Biochemist: A phenylalanine on a loop of the target, TATA-box-binding protein, lies against both main helices of our 67-residue minibinder. Here are the sequences.

Target: MPASEIAELVPQLHNVVCTVNLGCKLDLKSIALLARNAEYNPKRFAAVIMRIREPRTTALLFSSGKMVCTGGKSEEQSRLAARKYARIIQKLGFPAKFLDFKIQNMVGSCDVKFPIRLEPLVLSHQQFASYEPELFPGLVYRMIKPRIVLLIFVSGKVVLTGAKVRNTFAFSVFQDKKELLHSY

Starting binder: EEDTEEEKEAKRAKNRKVLRPILEDQLKEVKELVGEEDFEAVLEVAVEQAGKLVNEIIEEYERRRRR

Co-folded model of the target and the binder:
């Protein structure tokens, strides 16, 4: 085996989406007026968009008190960022709590380090894969176990999405798929 | 011959249209949590962020082929 396969493929997380319930209703106009890093255009979005630099993330704040935090590159970064947003809301005078934190989606990528012939792949895996290169240059492979979606490119790059825990992307599952892709 | 910025953005928008139903399904619990109207904002941001990764992969491959 090549030395790169001995080190095992671990997808790099690109984006983590999480949710938290702040446990109180939010006055979005007040937040937009008082916060330095908030944007509110209700004709386009029903949410206040807020950003912090560390961890570099974006939060969507809804009048219901629900918050969606995006852009974290790990579960830990996402939780830290979400707590920072909750603290900002508390400092603005809302009785914000931090309830029901949950990781909702992870997007990552890896490189299998060999090119992949997508036309033979789709023909042999028609029940899982779709490949329409005039529409999209990658093959969309919908795995059933684990339930995630792979976007597979001729270059050997693979985007993985749909996991709620990092071990869903676990290298053992992905290693088996890499060996299958190597056949093509 | 390089694409104009308008042509690059059109391809990026096309790629995001492919991502949208994928992410909509994967974020269905968020839709239940925030409601369908509010979910549109969540989905747009999620599609934009995943699209940055996908578009860079596609555009990097295209740059290599032109050399």
């Amino acid at each position: 085996m090549p030395a790169s396969e001995i080190a095992e493929l671990v997808p790099q997380l690109h984006n983590v989406v999480c949710t938290v319930n702040l446990g109180c209703k939010l006055d979005l106009k007040s937040i937009a007026l008082l916060a330095r890093n908030a944007e509110y255009n209700p004709k386009r979005f029903a949410a206040v968009i807020m950003r912090i630099r560390e961890p570099r993330t974006t939060a969507l704040l809804f009048s219901s008190g629900k918050m969606v935090c995006t852009g974290g590159k790990s579960e830990e970064q996402s939780r830290l960022a979400a707590r920072k947003y909750a603290r900002i809301i508390q400092k603005l005078g809302f009785p914000a709590k931090f309830l029901d934190f949950k990781i909702q989606n992870m997007v990552g990528s890896c490189d299998v380090k060999f090119p992949i012939r997508l036309e033979p792949l789709v023909l042999s895996h028609q029940q899982f894969a779709s490949y329409e290169p005039e529409l999209f240059p990658g093959l969309v492979y919908r795995m059933i176990k684990p339930r995630i979606v792979l976007l597979i490119f001729v270059s050997g790059k693979v985007v993985l999405t749909g996991a709620k825990v990092r071990n869903t992307f676990a290298f053992s599952v992905f290693q088996d798929k890499k060996e299958l892709l190597h056949s093509y | 011959e390089e694409d104009t910025e308008e042509e690059k953005e059109a391809k990026r928008a096309k790629n995001r249209k492919v991502l949208r139903p994928i992410l909509e399904d994967q974020l269905k619990e968020v839709k239940e949590l925030v409601g369908e109207e509010d979910f549109e904002a969540v989905l747009e941001v999620a599609v934009e962020q995943a699209g940055k990764l996908v578009n860079e992969i596609i555009e990097e491959y295209e740059r290599r082929r032109r050399r």

Structural biologist: That is target F136, beside a sheet of largely nonpolar side chains that the helices lie across. Every structure and effect here comes from prediction, with no binding measured. We compare each design with the reference, the best so far, beginning with the starting binder.

Biochemist: What does I58F do in the binder's second helix?

Structural biologist: Predicted binding is reduced. I58 rests against target P137 and F153, whereas the ring keeps only P137. Binder V54 picks up F153, but binder K14 and L53 lose target L135 and S109, respectively. The larger side chain may fit poorly and shift its neighbors.

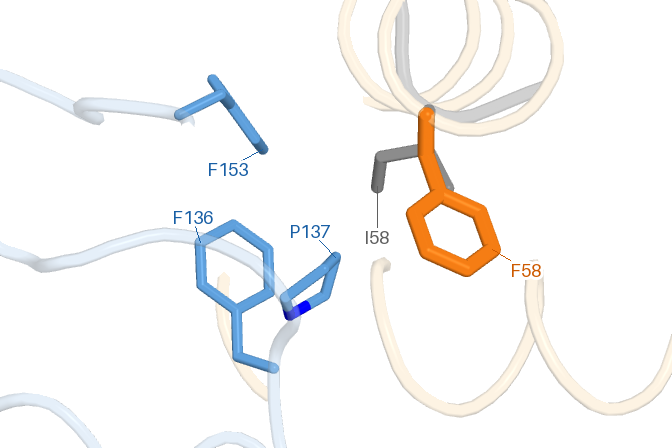
Binder I58F with target F136, P137 and F153, showing the old side chain in gray, the new in orange and target residues in blue. These views use one predicted model apiece and draw its polar contacts as dashes; the text follows the consensus of the predictions, so the two can differ.

Biochemist: And Q26E/L33H, in the first helix?

Structural biologist: The predicted effect is strongly negative, and the model cannot place the binder reliably. In the reference, Q26 hydrogen-bonds to target N105, T161 and the backbone of T161 and G162, while L33 lies against target T19 and K66. Glutamate cannot donate hydrogen bonds as the amide does, and histidine is more polar than leucine, so either could be responsible.

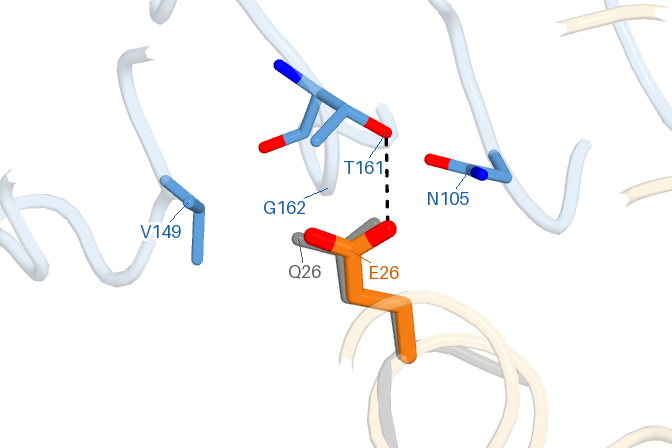
Binder Q26E with target N105, V149, T161 and G162.

Biochemist: How does V30W/L33Q/V34L fare?

Structural biologist: It is computed to be highly unfavorable, with no dependable binding arrangement. V30 normally nestles against target T19 and Q104, L33 against T19 and K66, and V34 against F62. Tryptophan may be too large, or glutamine too polar, but the effects cannot be separated.

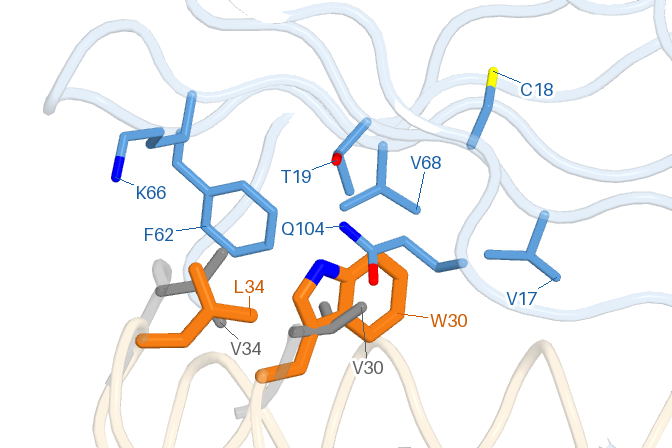
Binder V30W and V34L with target V17, C18, T19, F62, K66, V68 and Q104.

Biochemist: What about R67Q, at the binder's C-terminus?

Structural biologist: Predicted binding is improved. Neither residue makes lasting contact with the target, so the interface offers no explanation. R67Q joins the reference.

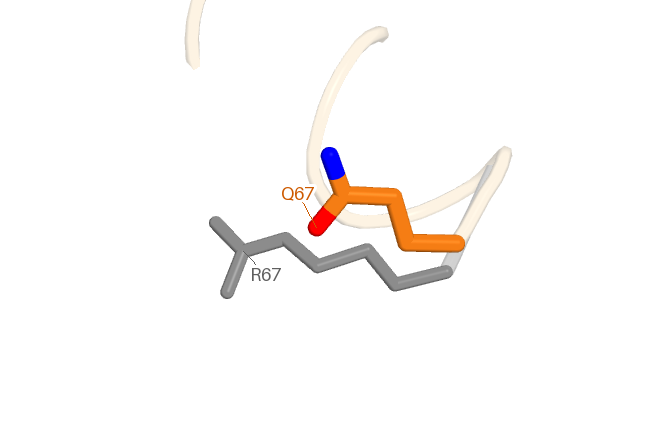
Binder R67Q, with no target residue near enough to draw.

Biochemist: What happens with E44M/Y61R in the second helix?

Structural biologist: It is predicted to impair binding severely, leaving the placement uncertain. E44 forms a salt bridge with target R44 and touches F45, and Y61 lies against target V154 and S155. Methionine cannot pair charges and arginine lacks the aromatic face, so both losses may matter.

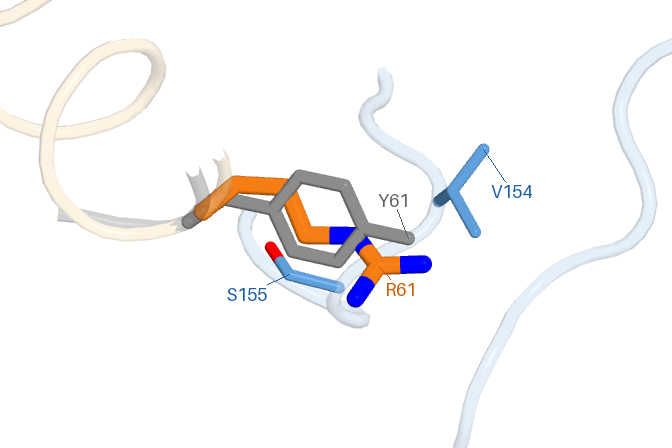
Binder Y61R with target V154 and S155.

Biochemist: And K14S/L19A/I22V, which shortens side chains along the first helix?

Structural biologist: Predicted binding is greatly reduced. K14 hydrogen-bonds to the backbone of target E134 and leans on L135, but serine only grazes L135. Alanine gives up L19's faint touch on target L151, while V22 still meets target V149. Binder V45 and L53 also lose target T70 and S109, respectively, suggesting a looser fit overall.

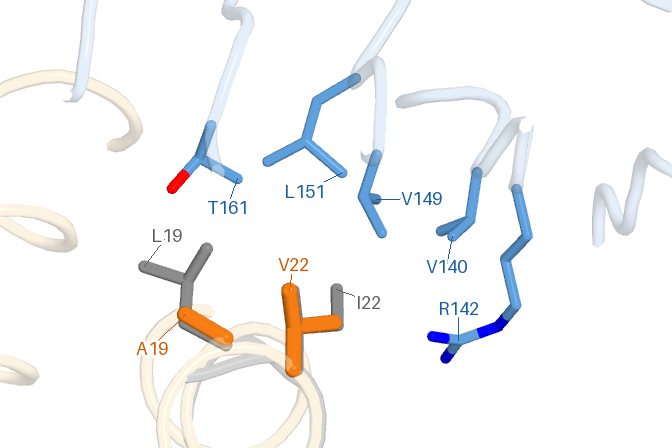
Binder I22V and L19A with target V140, R142, V149, L151 and T161.

Biochemist: What comes of V34L/E56G, with a change in each helix?

Structural biologist: The predicted effect is positive. L34 keeps valine's contact with target F62 and also reaches K66, although binder L33 loses its backbone hydrogen bond to K66 and binder L27 eases off target V17. Position 56 has no stable contact either way. Leucine's reach is a plausible cause, though it is not isolated. Both changes enter the reference.

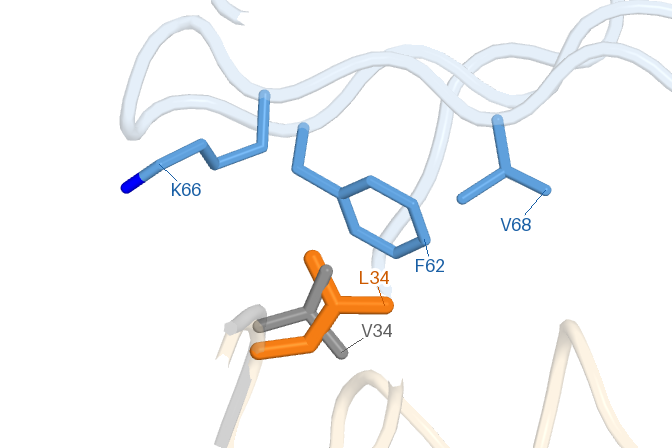
Binder V34L with target F62, K66 and V68.

Biochemist: What about N15Q/I22Q/L23V in the first helix?

Structural biologist: That is computed to be very unfavorable. Binder Q15 still meets target F136, but Q22 trades isoleucine's packing on V149 for glancing contacts with V140, R142, V149 and L151. V23 loses leucine's light touch on target N105 and T161. Despite some new packing elsewhere, binder Q26 loses its hydrogen bonds to the target backbone. A polar group may suit this mostly nonpolar patch badly and unsettle Q26.

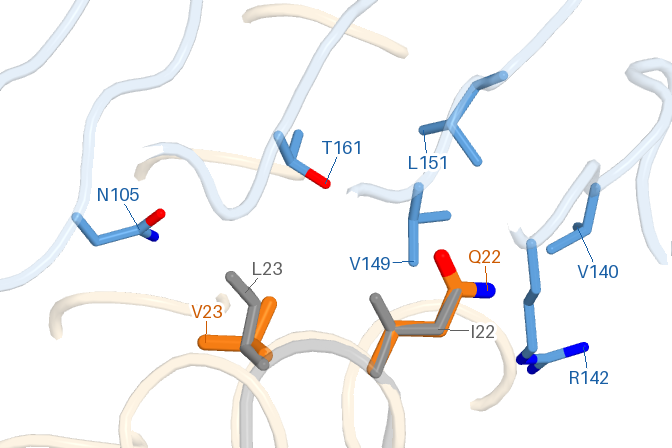
Binder I22Q and L23V with target N105, V140, R142, V149, L151 and T161.

Biochemist: And V18A/D38Y/I58P, across both helices?

Structural biologist: Predicted binding is sharply reduced. A18 still touches target F136, and Y38 keeps target F62 while adding A46 and a hydrogen bond to S63. However, P58 loses target F153, and binder V54 loses target V159. Proline disrupts helices, which may outweigh anything the tyrosine adds.

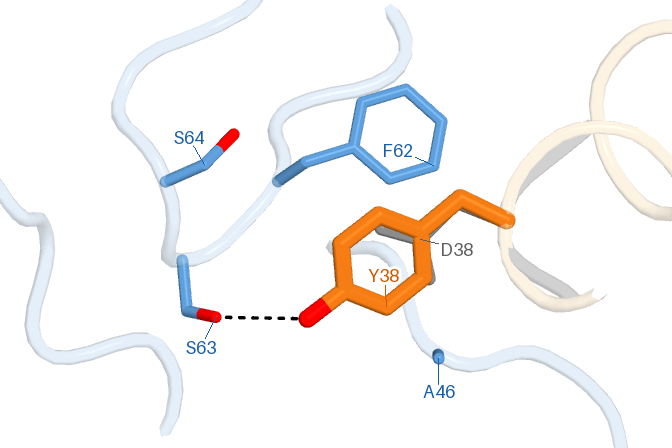
Binder D38Y with target A46, F62, S63 and S64.

Biochemist: How about L27A/V30L in the first helix?

Structural biologist: The predicted effect is markedly negative, and no trustworthy complex emerges. L27 only brushes target V17, Q104 and N105 in the reference, while V30 sits against T19 and Q104. As with tryptophan, extra bulk at 30 may not fit, although trimming L27 could also contribute.

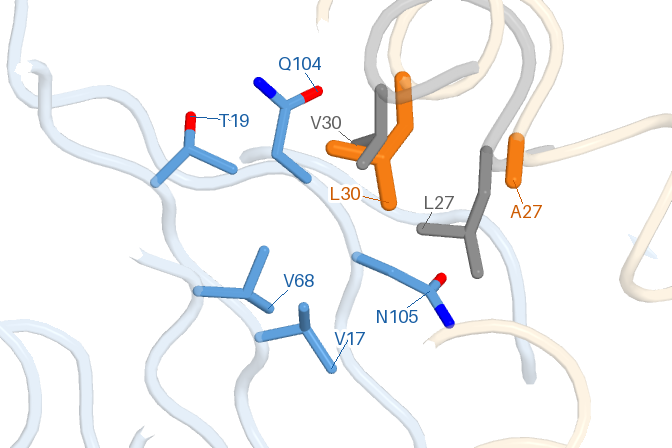
Binder V30L and L27A with target V17, T19, V68, Q104 and N105.

Biochemist: What does N15D/I22V do in that helix?

Structural biologist: It is predicted to impair binding greatly. Both positions keep their target partners, F136 and V149 respectively, and binder V54 loses target V159. That hardly explains so large an effect. Aspartate may be unwelcome near the loop carrying target E134, or valine may fill the space less well.

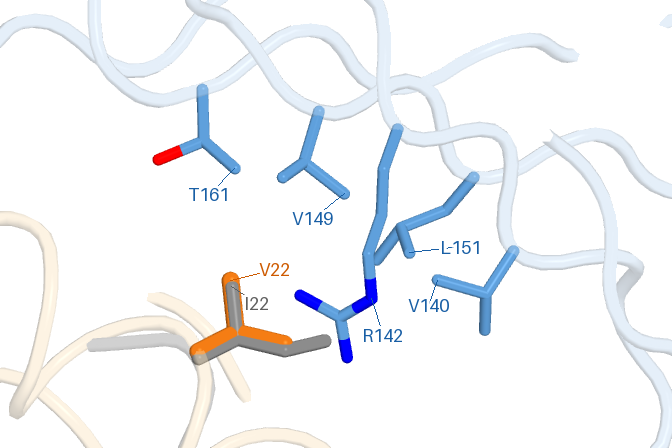
Binder I22V with target V140, R142, V149, L151 and T161.

Biochemist: And E29K/N55D/I58V, spanning both helices?

Structural biologist: It is computed to be unfavorable. E29 forms salt bridges with target K102 and K164, whereas lysine puts a like charge beside K102. Position 55 stays clear of the target, and V58 retains target P137 and F153. Binder L27 and A50 gain packing, but K14 lets go of the target loop and Q26 loses its hydrogen bond to target G162. The charge reversal is my main suspect.

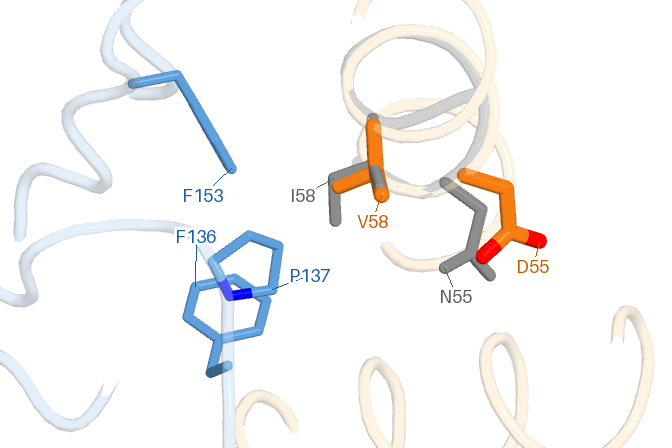
Binder I58V and N55D with target F136, P137 and F153.

Biochemist: What about V45H/L53P/V54K in the second helix?

Structural biologist: Predicted binding is drastically reduced, and the binder's position becomes uncertain. In the reference, V45 covers target L60 and T70, L53 meets H14, S109 and V159, and V54 meets F136 and V159. Polar groups on this nonpolar face and a proline within the helix could each be damaging.

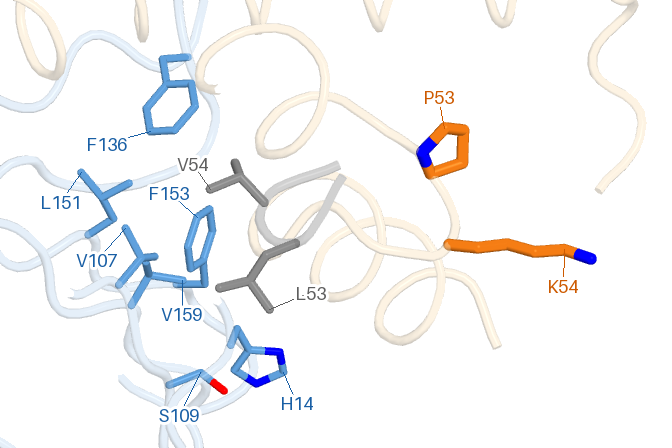
Binder L53P and V54K, overlaid on the reference's pose, with target H14, V107, S109, F136, L151, F153 and V159.

Biochemist: And D38E/L53H in the same helix?

Structural biologist: Predicted binding is essentially unchanged. E38 touches target F62 as aspartate does, while H53 keeps target H14 but loses S109 and V159. Leucine's wider packing seems dispensable, unless glutamate compensates. The reference stays as it is.

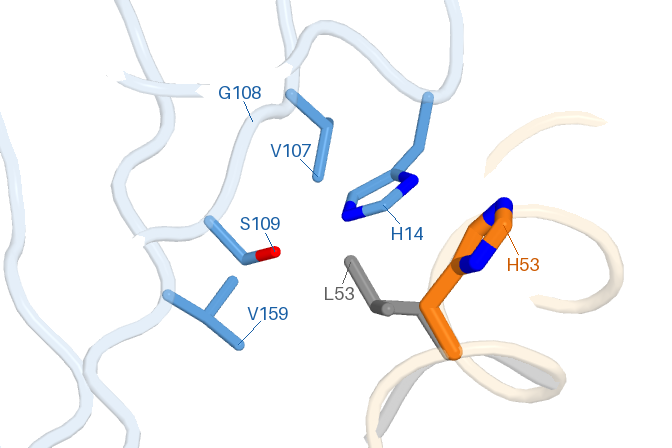
Binder L53H with target H14, V107, G108, S109 and V159.

Biochemist: How does E1P/N15R/D38N fare?

Structural biologist: It is predicted to improve binding. Position 1, at the binder's tip, remains free of the target, while R15 and N38 keep target F136 and F62, respectively. Binder K14 loses target L135 and binder V54 loses target V159, so the contacts do not explain the gain. Positive charge near target E134 might help, consistent with the aspartate design, but no salt bridge appears. All three changes pass into the reference.

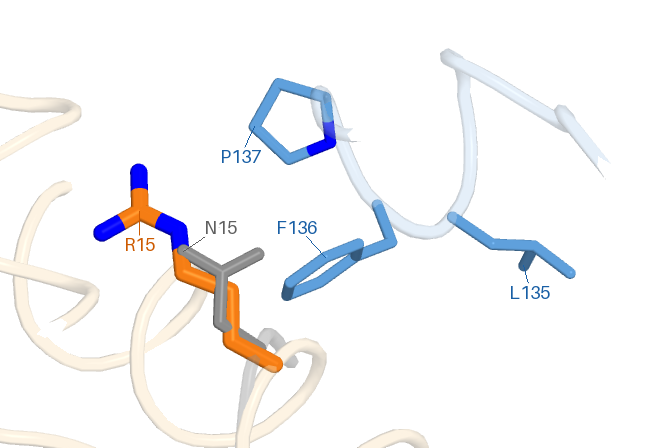
Binder N15R with target L135, F136 and P137.

Biochemist: Which design is best overall?

Structural biologist: That one, carrying E1P/N15R/V34L/D38N/E56G/R67Q. Its predicted binding is greatly improved over the start, and its interface is modelled with confidence.

Final binder: PEDTEEEKEAKRAKRRKVLRPILEDQLKEVKELLGEENFEAVLEVAVEQAGKLVNGIIEEYERRRRQ

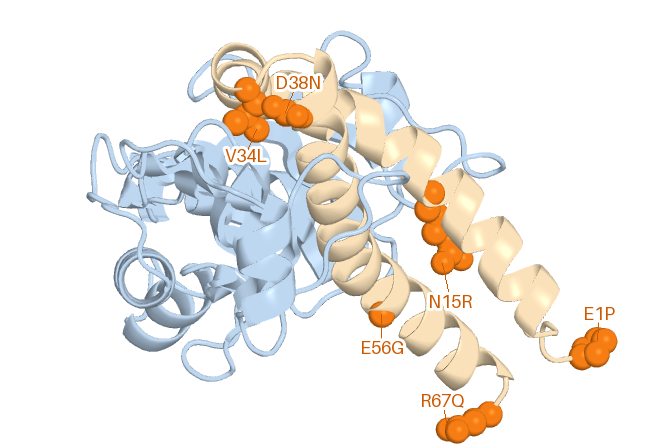
The whole final complex, with the target pale blue, the binder pale orange and side chains that differ from the start as orange spheres.

Biochemist: So what does this target want from a binder?

Structural biologist: The predictions favor two intact helices with a closely fitted nonpolar face. That means binder I22 on target V149, a compact V30 by T19 and Q104, leucines at 33 and 34 by K66, and valines at 42 and 45 over F62, V68 and L60. Binder V18, V54 and the long side chain of R15 gather around target F136, while I57 and I58 cover F153 and Y61 meets V154.

They also favor keeping the polar anchors: binder Q26's amide at target N105, T161 and G162, K14 at the backbone of E134, and acids at binder 25, 29 and 44 facing target R147, the K102 and K164 pair, and R44, respectively. Binder positions 38 and 53 appear more tolerant.

The predictions argue against phenylalanine at 58 and, more tentatively because those changes come in groups, against extra bulk at 30, smaller or polar residues at 22, an acid at 15, lysine at 29 and proline inside a helix.